# A nanobody against a DUF427 domain protein: the interface, substitution by substitution

The target is a DUF427 domain-containing protein from Gammaproteobacteria, possibly one domain of a longer chain. The binder is a nanobody (VHH) of 122 residues. Both chains are numbered sequentially, so binder positions do not follow an antibody numbering scheme.

Target sequence: MSHLCIRLINSDELLVSADAGQVQQIEGNYYIHPDCIDKDKFETSDRIYNCPVKGTSYWVDVKTKRGYLNDICWVYPDPLPDYRHIAGWYGFYPEQRKYEIEI

Starting nanobody: EVQLQASGGGFVQPGGSLRLSCAASGATLSNYYEGWFRQAPGKEREFVSAISWADGDDHYYADSVKGRFTISRDNSKNTVYLQMNSLRAEDTATYYCAWFPNGPPPGRYEYWGQGTQVTVSS

The two are predicted to dock like this:
Amino acid sequence: MSHLCIRLINSDELLVSADAGQVQQIEGNYYIHPDCIDKDKFETSDRIYNCPVKGTSYWVDVKTKRGYLNDICWVYPDPLPDYRHIAGWYGFYPEQRKYEIEI
Amino acid sequence: EVQLQASGGGFVQPGGSLRLSCAASGATLSNYYEGWFRQAPGKEREFVSAISWADGDDHYYADSVKGRFTISRDNSKNTVYLQMNSLRAEDTATYYCAWFPNGPPPGRYEYWGQGTQVTVSS
């Protein structure tokens, strides 16, 4: 893969544009380097999941041109040691009803 | 509907071995760990071990069981095993198998089996 885009299905709005070096595919999910994430649009929530393998993650919301969407992606700010390589990276499910991933 | 059936518990002397099985029925789920948790009386449930579906060979263990327990999967039987060797009194607990998401759950769907009792006593 050379490039990855994530777009909202209904509006075609671009959420993420990332080069191959800014993407990791871990356990079937895409993790995006934080430099590709517009911090004016993406907001980390207080909704958490405690994974016994990777540690504590937070759901992340996004402000779009058509409104606010909850739980679009997630982030592990301080993952367990075996997963330090995704610290601060944003995780996206490969299949999700709100967006499409284009490679 | 995913249903998980844990079995293989029993009584064993310290230093002994047991093999737990977790048979799954229903749909296979990507982006899940299959694993084991345990709970002793008066204590909180704790993580024991897990195996990843996505990569097939990734195995995870709590520090307290590393080197003594081995998790494995038989795809032909849709069954996960926990081989428990060099058992100690502190391993006495009810053991639960579970499927839990490898990312934040999109509806908090964790699947839990019934417990199987492991008792390590002389």

## The site on the target

The site combines a greasy, aromatic surface with a few charged and polar groups. Target residues Y49, W59, W74 and Y93 supply aromatic rings, P52 and V53 a smaller nonpolar patch, and E27, N29, K54 and Y83 polar partners.

In the starting design, binder residues F37, F47 and F100 covered P52, with F100 also touching V53. Y33 in CDR1 hydrogen-bonded to E27 and K54, and Y60 in the framework bonded to E27 and Y83. In CDR3, N102 bonded to N29 and the backbone of E27, while P104 lay against Y49, W59 and W74. D58 in CDR2 sat near E27, a like charge.

All structures and rankings here were computed from models and interface scores; nothing was measured in the laboratory. Each variant is compared with the baseline, the best design up to that point.

## CDR3, positions 100 to 105

The first variant carried P101R, and it ranked about level with the baseline, which stayed in place. P101 had offered a backbone hydrogen bond to target Y49. R101 kept that bond, and its side chain also lay against Y93. Keeping the backbone contact probably explains why so large a change in side chain mattered little.

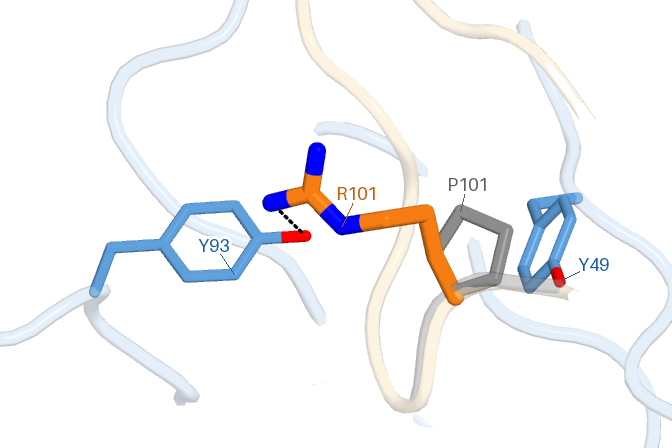
Close-up of P101R, with the old side chain in gray, the new one in orange and target residues Y49 and Y93 in blue. Throughout, dashed lines are the polar contacts of just the one model drawn; the text counts only contacts that most of the models share.

The N102D/P104R variant ranked far lower, and the baseline was kept. N102 had bonded to N29 and to the backbone of E27, and P104 had packed against Y49, W59 and W74. Neither new side chain could be placed reliably. One likely factor is the exchange of a compact, nonpolar proline for a long, charged arginine among aromatic rings, though the pair cannot be separated.

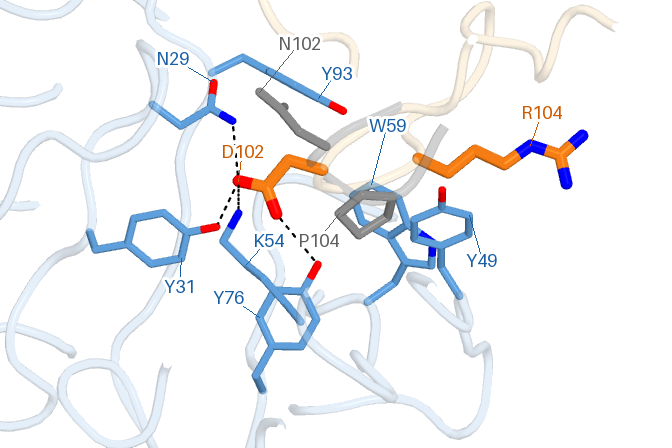
Close-up of N102D/P104R with target residues N29, Y31, Y49, K54, W59, Y76 and Y93.

S52D/N102S ranked lower than the baseline and was not carried forward. S52, in CDR2, had only grazed E27, whereas N102 held its bonds to N29 and E27. The new contacts were not resolved with confidence. An aspartate at 52 may have brought unwelcome negative charge towards E27, but the shorter serine at 102 could equally be responsible.

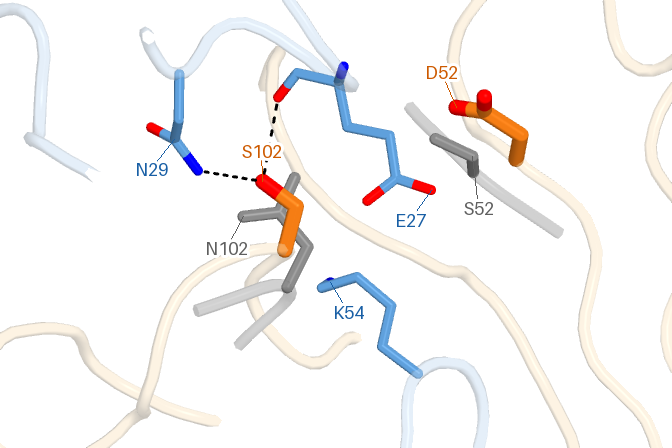
Close-up of S52D/N102S with target residues E27, N29 and K54.

With F100Y/P105I, the variant again ranked lower, leaving the baseline unchanged. F100 had packed on P52 and V53, and P105 on Y49. The model did not settle on a dependable position for either replacement. Tyrosine's added polarity may suit the nonpolar P52 and V53 less well, but the effect of isoleucine was not isolated.

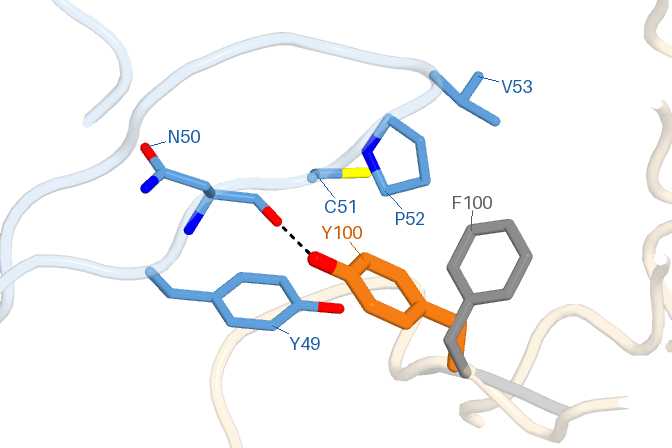
Close-up of F100Y from this variant, with target residues Y49, N50, C51, P52 and V53.

F100V/P104N ranked far lower, so the baseline stood. The starting side chains were F100, against P52 and V53, and P104, against Y49, W59 and W74. Their replacements had no well-defined pose. Valine is smaller than phenylalanine and asparagine more polar than proline, so a loss of nonpolar contact is a reasonable inference for the pair.

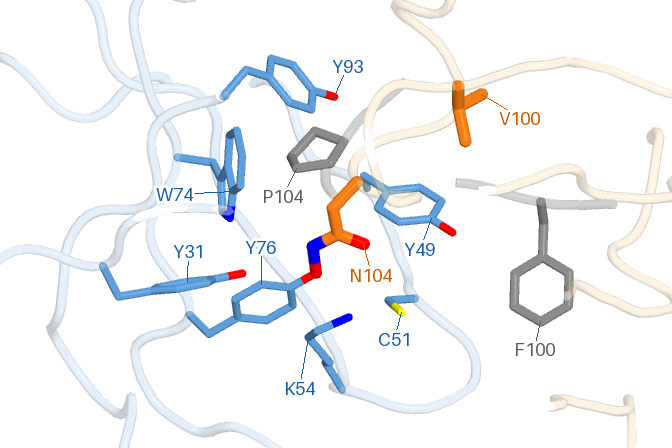
Close-up of F100V/P104N with target residues Y31, Y49, C51, K54, W74, Y76 and Y93.

F100L/P105M ranked lower, and the baseline was retained. Leucine is nonpolar but lacks the aromatic ring that F100 had set against P52 and V53; methionine replaced the proline that touched Y49. The new contacts remained uncertain. Loss of the ring may have contributed, though this pair does not isolate it.

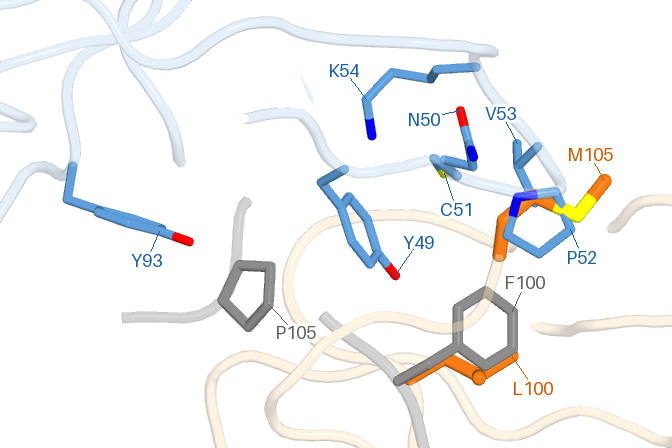
Close-up of F100L/P105M, laid onto the earlier design's pose, with target residues Y49, N50, C51, P52, V53, K54 and Y93.

## CDR2 and CDR3 positions 102 and 103

A50D, a single substitution in CDR2, ranked far lower than the baseline, which was kept. A50 had made only slight contact with target V53, and the aspartate's position could not be trusted. The likely problem is a larger, charged group beside a nonpolar valine.

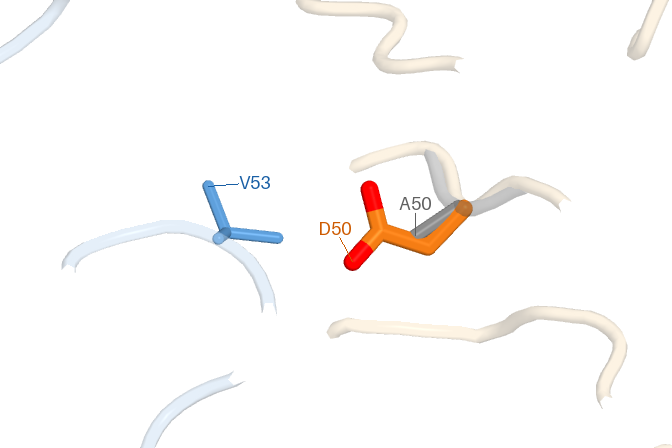
Close-up of A50D, laid onto the earlier design's pose, with target residue V53.

The A54G/N102D variant ranked about the same as the baseline, so nothing was carried forward. A54 had only brushed E27, and G54 made no steady contact. D102 formed a salt bridge with K54 and hydrogen bonds to N29 and Y31, but the bond from N102 to the backbone of E27 disappeared, as did Y33's bond to E27. Gains and losses may have roughly cancelled.

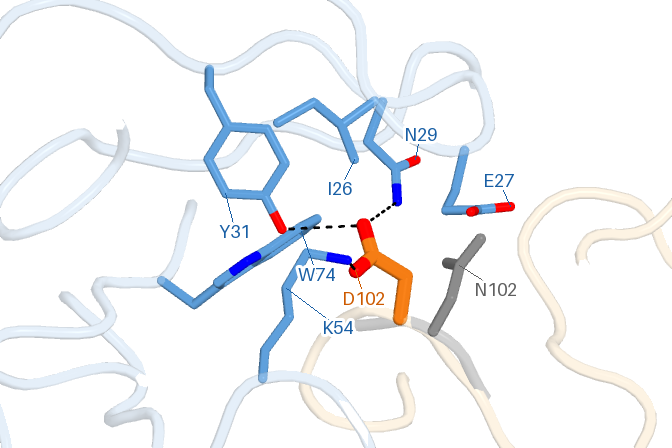
Close-up of N102D from this variant, with target residues I26, E27, N29, Y31, K54 and W74.

N102R/G103D ranked far higher and became the new baseline. G103 had made only slight contacts. D103 formed a salt bridge with K54, hydrogen bonds to N29, Y31 and Y76, and packing against W74, while its backbone bonded to Y93. R102 contributed backbone bonds to K54 and Y76. The acid opposite K54 is a plausible source of much of the predicted gain, although the two substitutions arrived together.

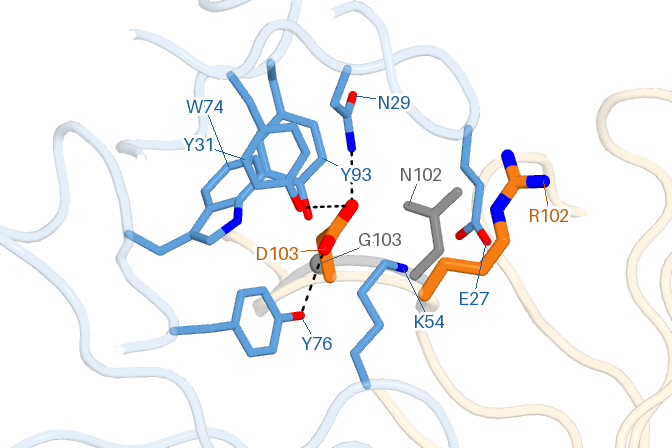
Close-up of N102R/G103D with target residues E27, N29, Y31, K54, W74, Y76 and Y93.

## CDR1 position 33 and CDR3 positions 102 to 106

On this baseline, Y33R ranked far lower and was dropped. Y33 had bonded to E27 and K54 and packed on C51 and V53. R33 gained a salt bridge with E27, but it lost the bond to K54 and placed a second positive charge nearby. Contacts from Y60 to Y83 and from F100 to V53 also went. Repulsion from K54 probably offset the new salt bridge.

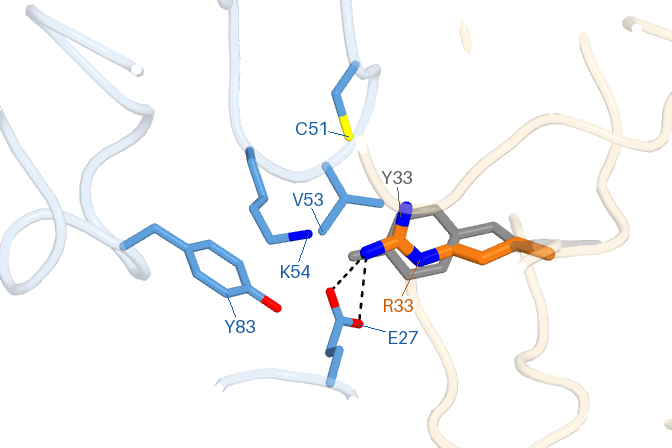
Close-up of Y33R with target residues E27, C51, V53, K54 and Y83.

D103S ranked lower, and the baseline remained. S103 kept a hydrogen bond to N29 and packing on W74, but lost the salt bridge with K54 and the bonds to Y31 and Y76. As a single substitution, it suggests that the negative charge at 103 is useful, since serine is polar but uncharged.

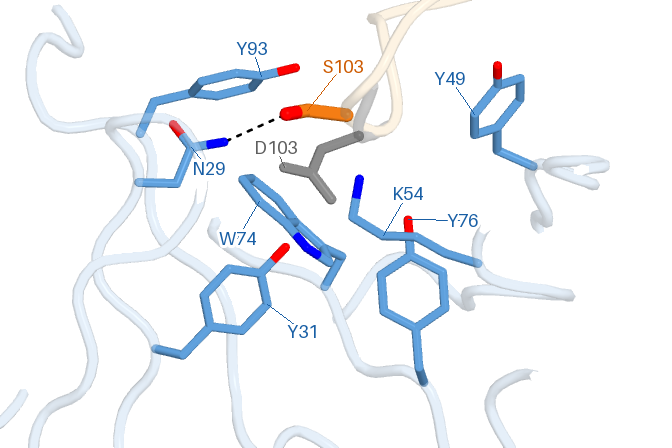
Close-up of D103S with target residues N29, Y31, Y49, K54, W74, Y76 and Y93.

P104Y, also tested alone, ranked far lower, with no change of baseline. P104 had packed on Y49, S57, W59 and W74 and made a backbone bond to Y93. Y104 still touched Y49 and W59, but contact with S57 and W74 was lost and its backbone bonded to W59 instead. Tyrosine is probably too bulky for the space that proline filled.

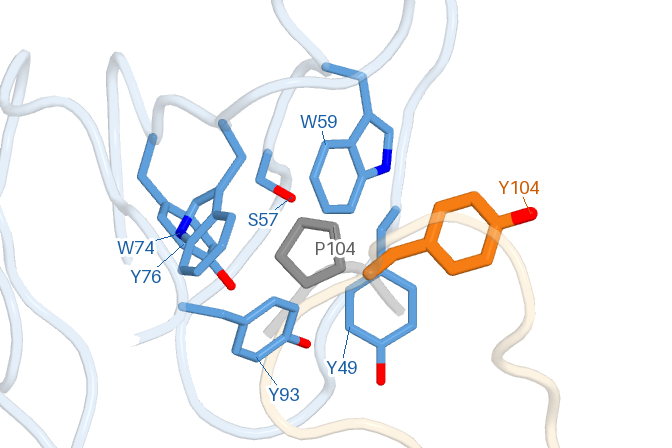
Close-up of P104Y with target residues Y49, S57, W59, W74, Y76 and Y93.

R102D/D103G ranked far lower than the baseline, which stayed as it was. The acid now sat at 102, where it formed a salt bridge with K54 and bonds to N29 and Y31. G103 kept only a backbone bond to Y93, without the side-chain contacts to Y76 and W74. A salt bridge with K54 therefore seems insufficient by itself; with no side chain, glycine could not replace the rest.

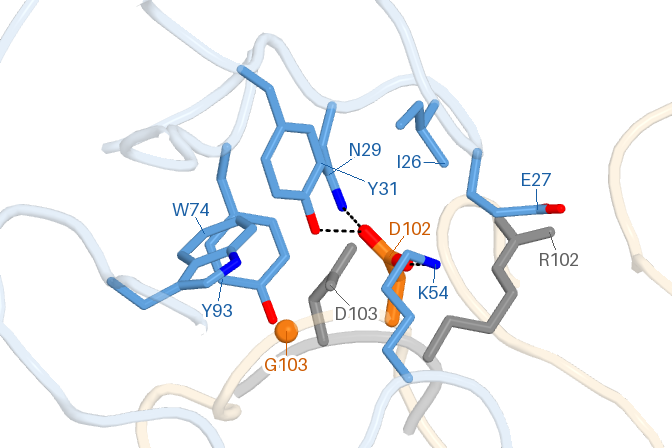
Close-up of R102D/D103G with target residues I26, E27, N29, Y31, K54, W74 and Y93.

P106R ranked higher and became the new baseline. P106 had touched only Y93. R106 packed on both W59 and Y93, and its side chain hydrogen-bonded to the backbone of D71. Y33 also gained a bond to Y83. Arginine's length and polarity probably let it use a part of the target that proline could not.

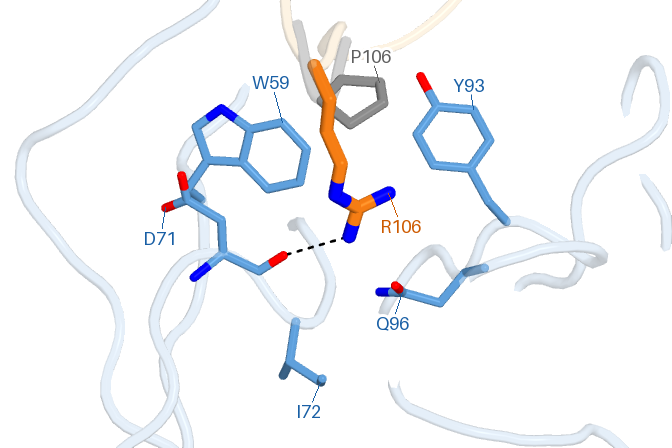
Close-up of P106R with target residues W59, D71, I72, Y93 and Q96.

Y33L/D103P ranked far lower, and the P106R design remained the baseline. Y33 had bonded to E27, K54 and Y83, and D103 had held the salt bridge with K54. Neither replacement was modelled with confidence. Leucine and proline cannot supply those side-chain hydrogen bonds or the charge, which may account for the fall, but the pair does not show how it was shared.

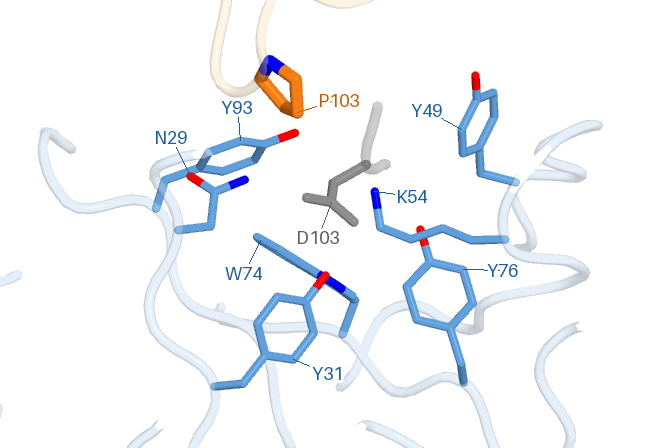
Close-up of D103P from this variant, laid onto the earlier design's pose, with target residues N29, Y31, Y49, K54, W74, Y76 and Y93.

## CDR2 position 57 and CDR3 positions 100 to 105

D57E/P105M ranked higher and was carried forward as the baseline. Position 57 had no steady target contact before or after, and M105 exchanged proline's packing on Y49 for slight contact with W59 and Y93. The gains lay elsewhere: D55 bonded to the backbone of E27, and R106 formed a salt bridge with D71 in place of its bond to the D71 backbone. Y33 lost its bond to Y83. The direct contacts of the two changed residues do not explain the improvement.

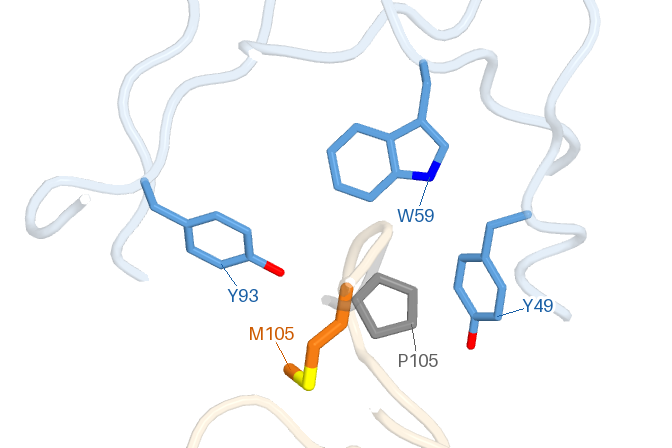
Close-up of P105M from this variant, with target residues Y49, W59 and Y93.

P101I/R102Y ranked far lower, so the baseline was unchanged. P101 had packed on Y49 and bonded to it through its backbone; R102 had packed on E27 and made backbone bonds to K54 and Y76. The new side chains had no reliable placement. Losing arginine's positive charge beside E27 may have hurt, but the part played by isoleucine is unknown.

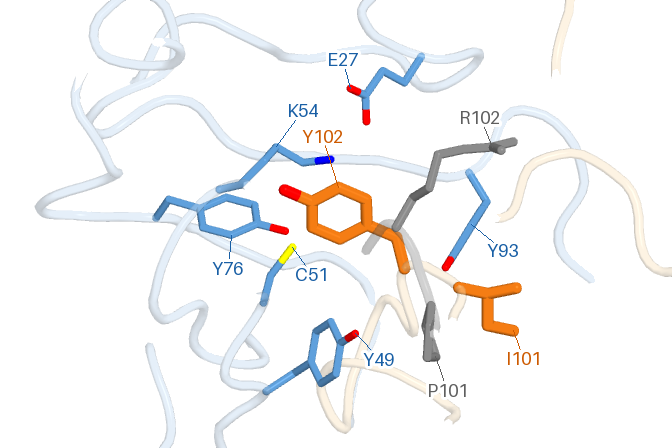
Close-up of P101I/R102Y, laid onto the earlier design's pose, with target residues E27, Y49, C51, K54, Y76 and Y93.

F100Y/D103L ranked far lower and was set aside. F100 had covered P52 and V53, while D103 had paired with K54 and bonded to N29, Y31 and Y76. No firm contacts could be assigned to the replacements. Leucine cannot pair with K54, a likely contributor to the drop, though tyrosine at 100 changed too.

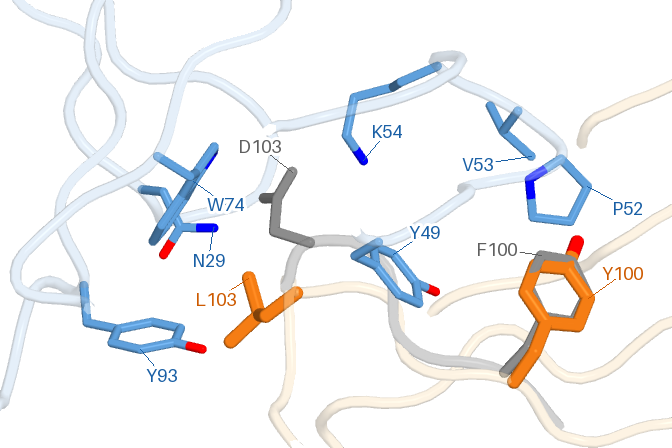
Close-up of F100Y/D103L with target residues N29, Y49, P52, V53, K54, W74 and Y93.

P101R/D103G ranked far lower, and the baseline was kept. P101 had contacted Y49, and D103 had made its salt bridge and hydrogen bonds. The pose of the altered residues was unclear. Glycine removes the acidic side chain entirely, the likelier cause given that P101R alone had been neutral in the starting design.

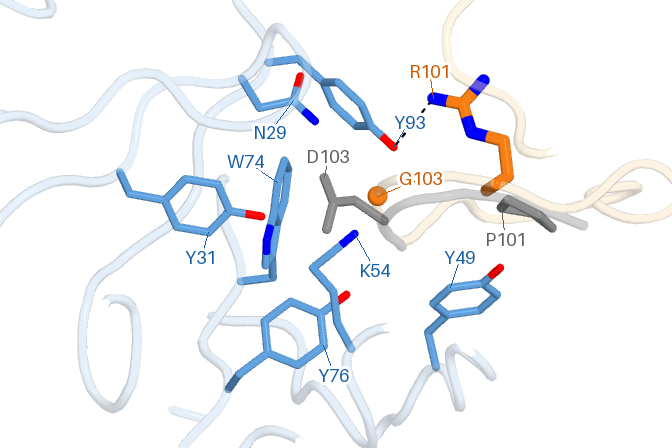
Close-up of P101R/D103G with target residues N29, Y31, Y49, K54, W74, Y76 and Y93.

The best design overall was the D57E/P105M variant, which also carried N102R, G103D and P106R. It ranked far higher than the starting nanobody, with a confidently predicted interface.

Final nanobody: EVQLQASGGGFVQPGGSLRLSCAASGATLSNYYEGWFRQAPGKEREFVSAISWADGEDHYYADSVKGRFTISRDNSKNTVYLQMNSLRAEDTATYYCAWFPRDPMRGRYEYWGQGTQVTVSS

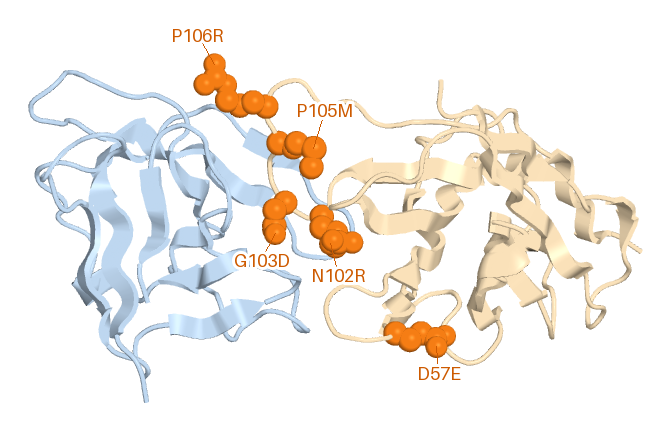
The whole final complex, with the target in pale blue, the binder in pale orange and the side chains that differ from the start as orange spheres.

## What this target wants from a binder

The predictions favor an acidic side chain at position 103, facing K54 and its polar neighbours N29, Y31 and Y76. Serine alone ranked lower there, and glycine, proline and leucine fell far lower in paired variants. Moving the acid to 102 did not compensate. Arginine at 102 accompanied the large gain, but its own share is unresolved.

Position 104 favors proline, compact and nonpolar among Y49, W59 and W74. Tyrosine failed to match it alone, as did arginine and asparagine in pairs. Phenylalanine at 100 appears to suit P52 and V53, since every variant with tyrosine, valine or leucine there ranked lower, although always alongside a second substitution.

Tyrosine at 33 is favored for bonding to both E27 and K54; arginine ranked far lower alone, and leucine did so in a pair. At 106, a long, positively charged arginine is expected to help by reaching W59 and D71. Position 101 tolerated arginine in the starting design, while 105 gave mixed results that depended on its companions.

What to avoid, on these predictions, is a positive charge near K54, an acid at position 50 beside V53, and bulky or polar replacements for the proline at 104.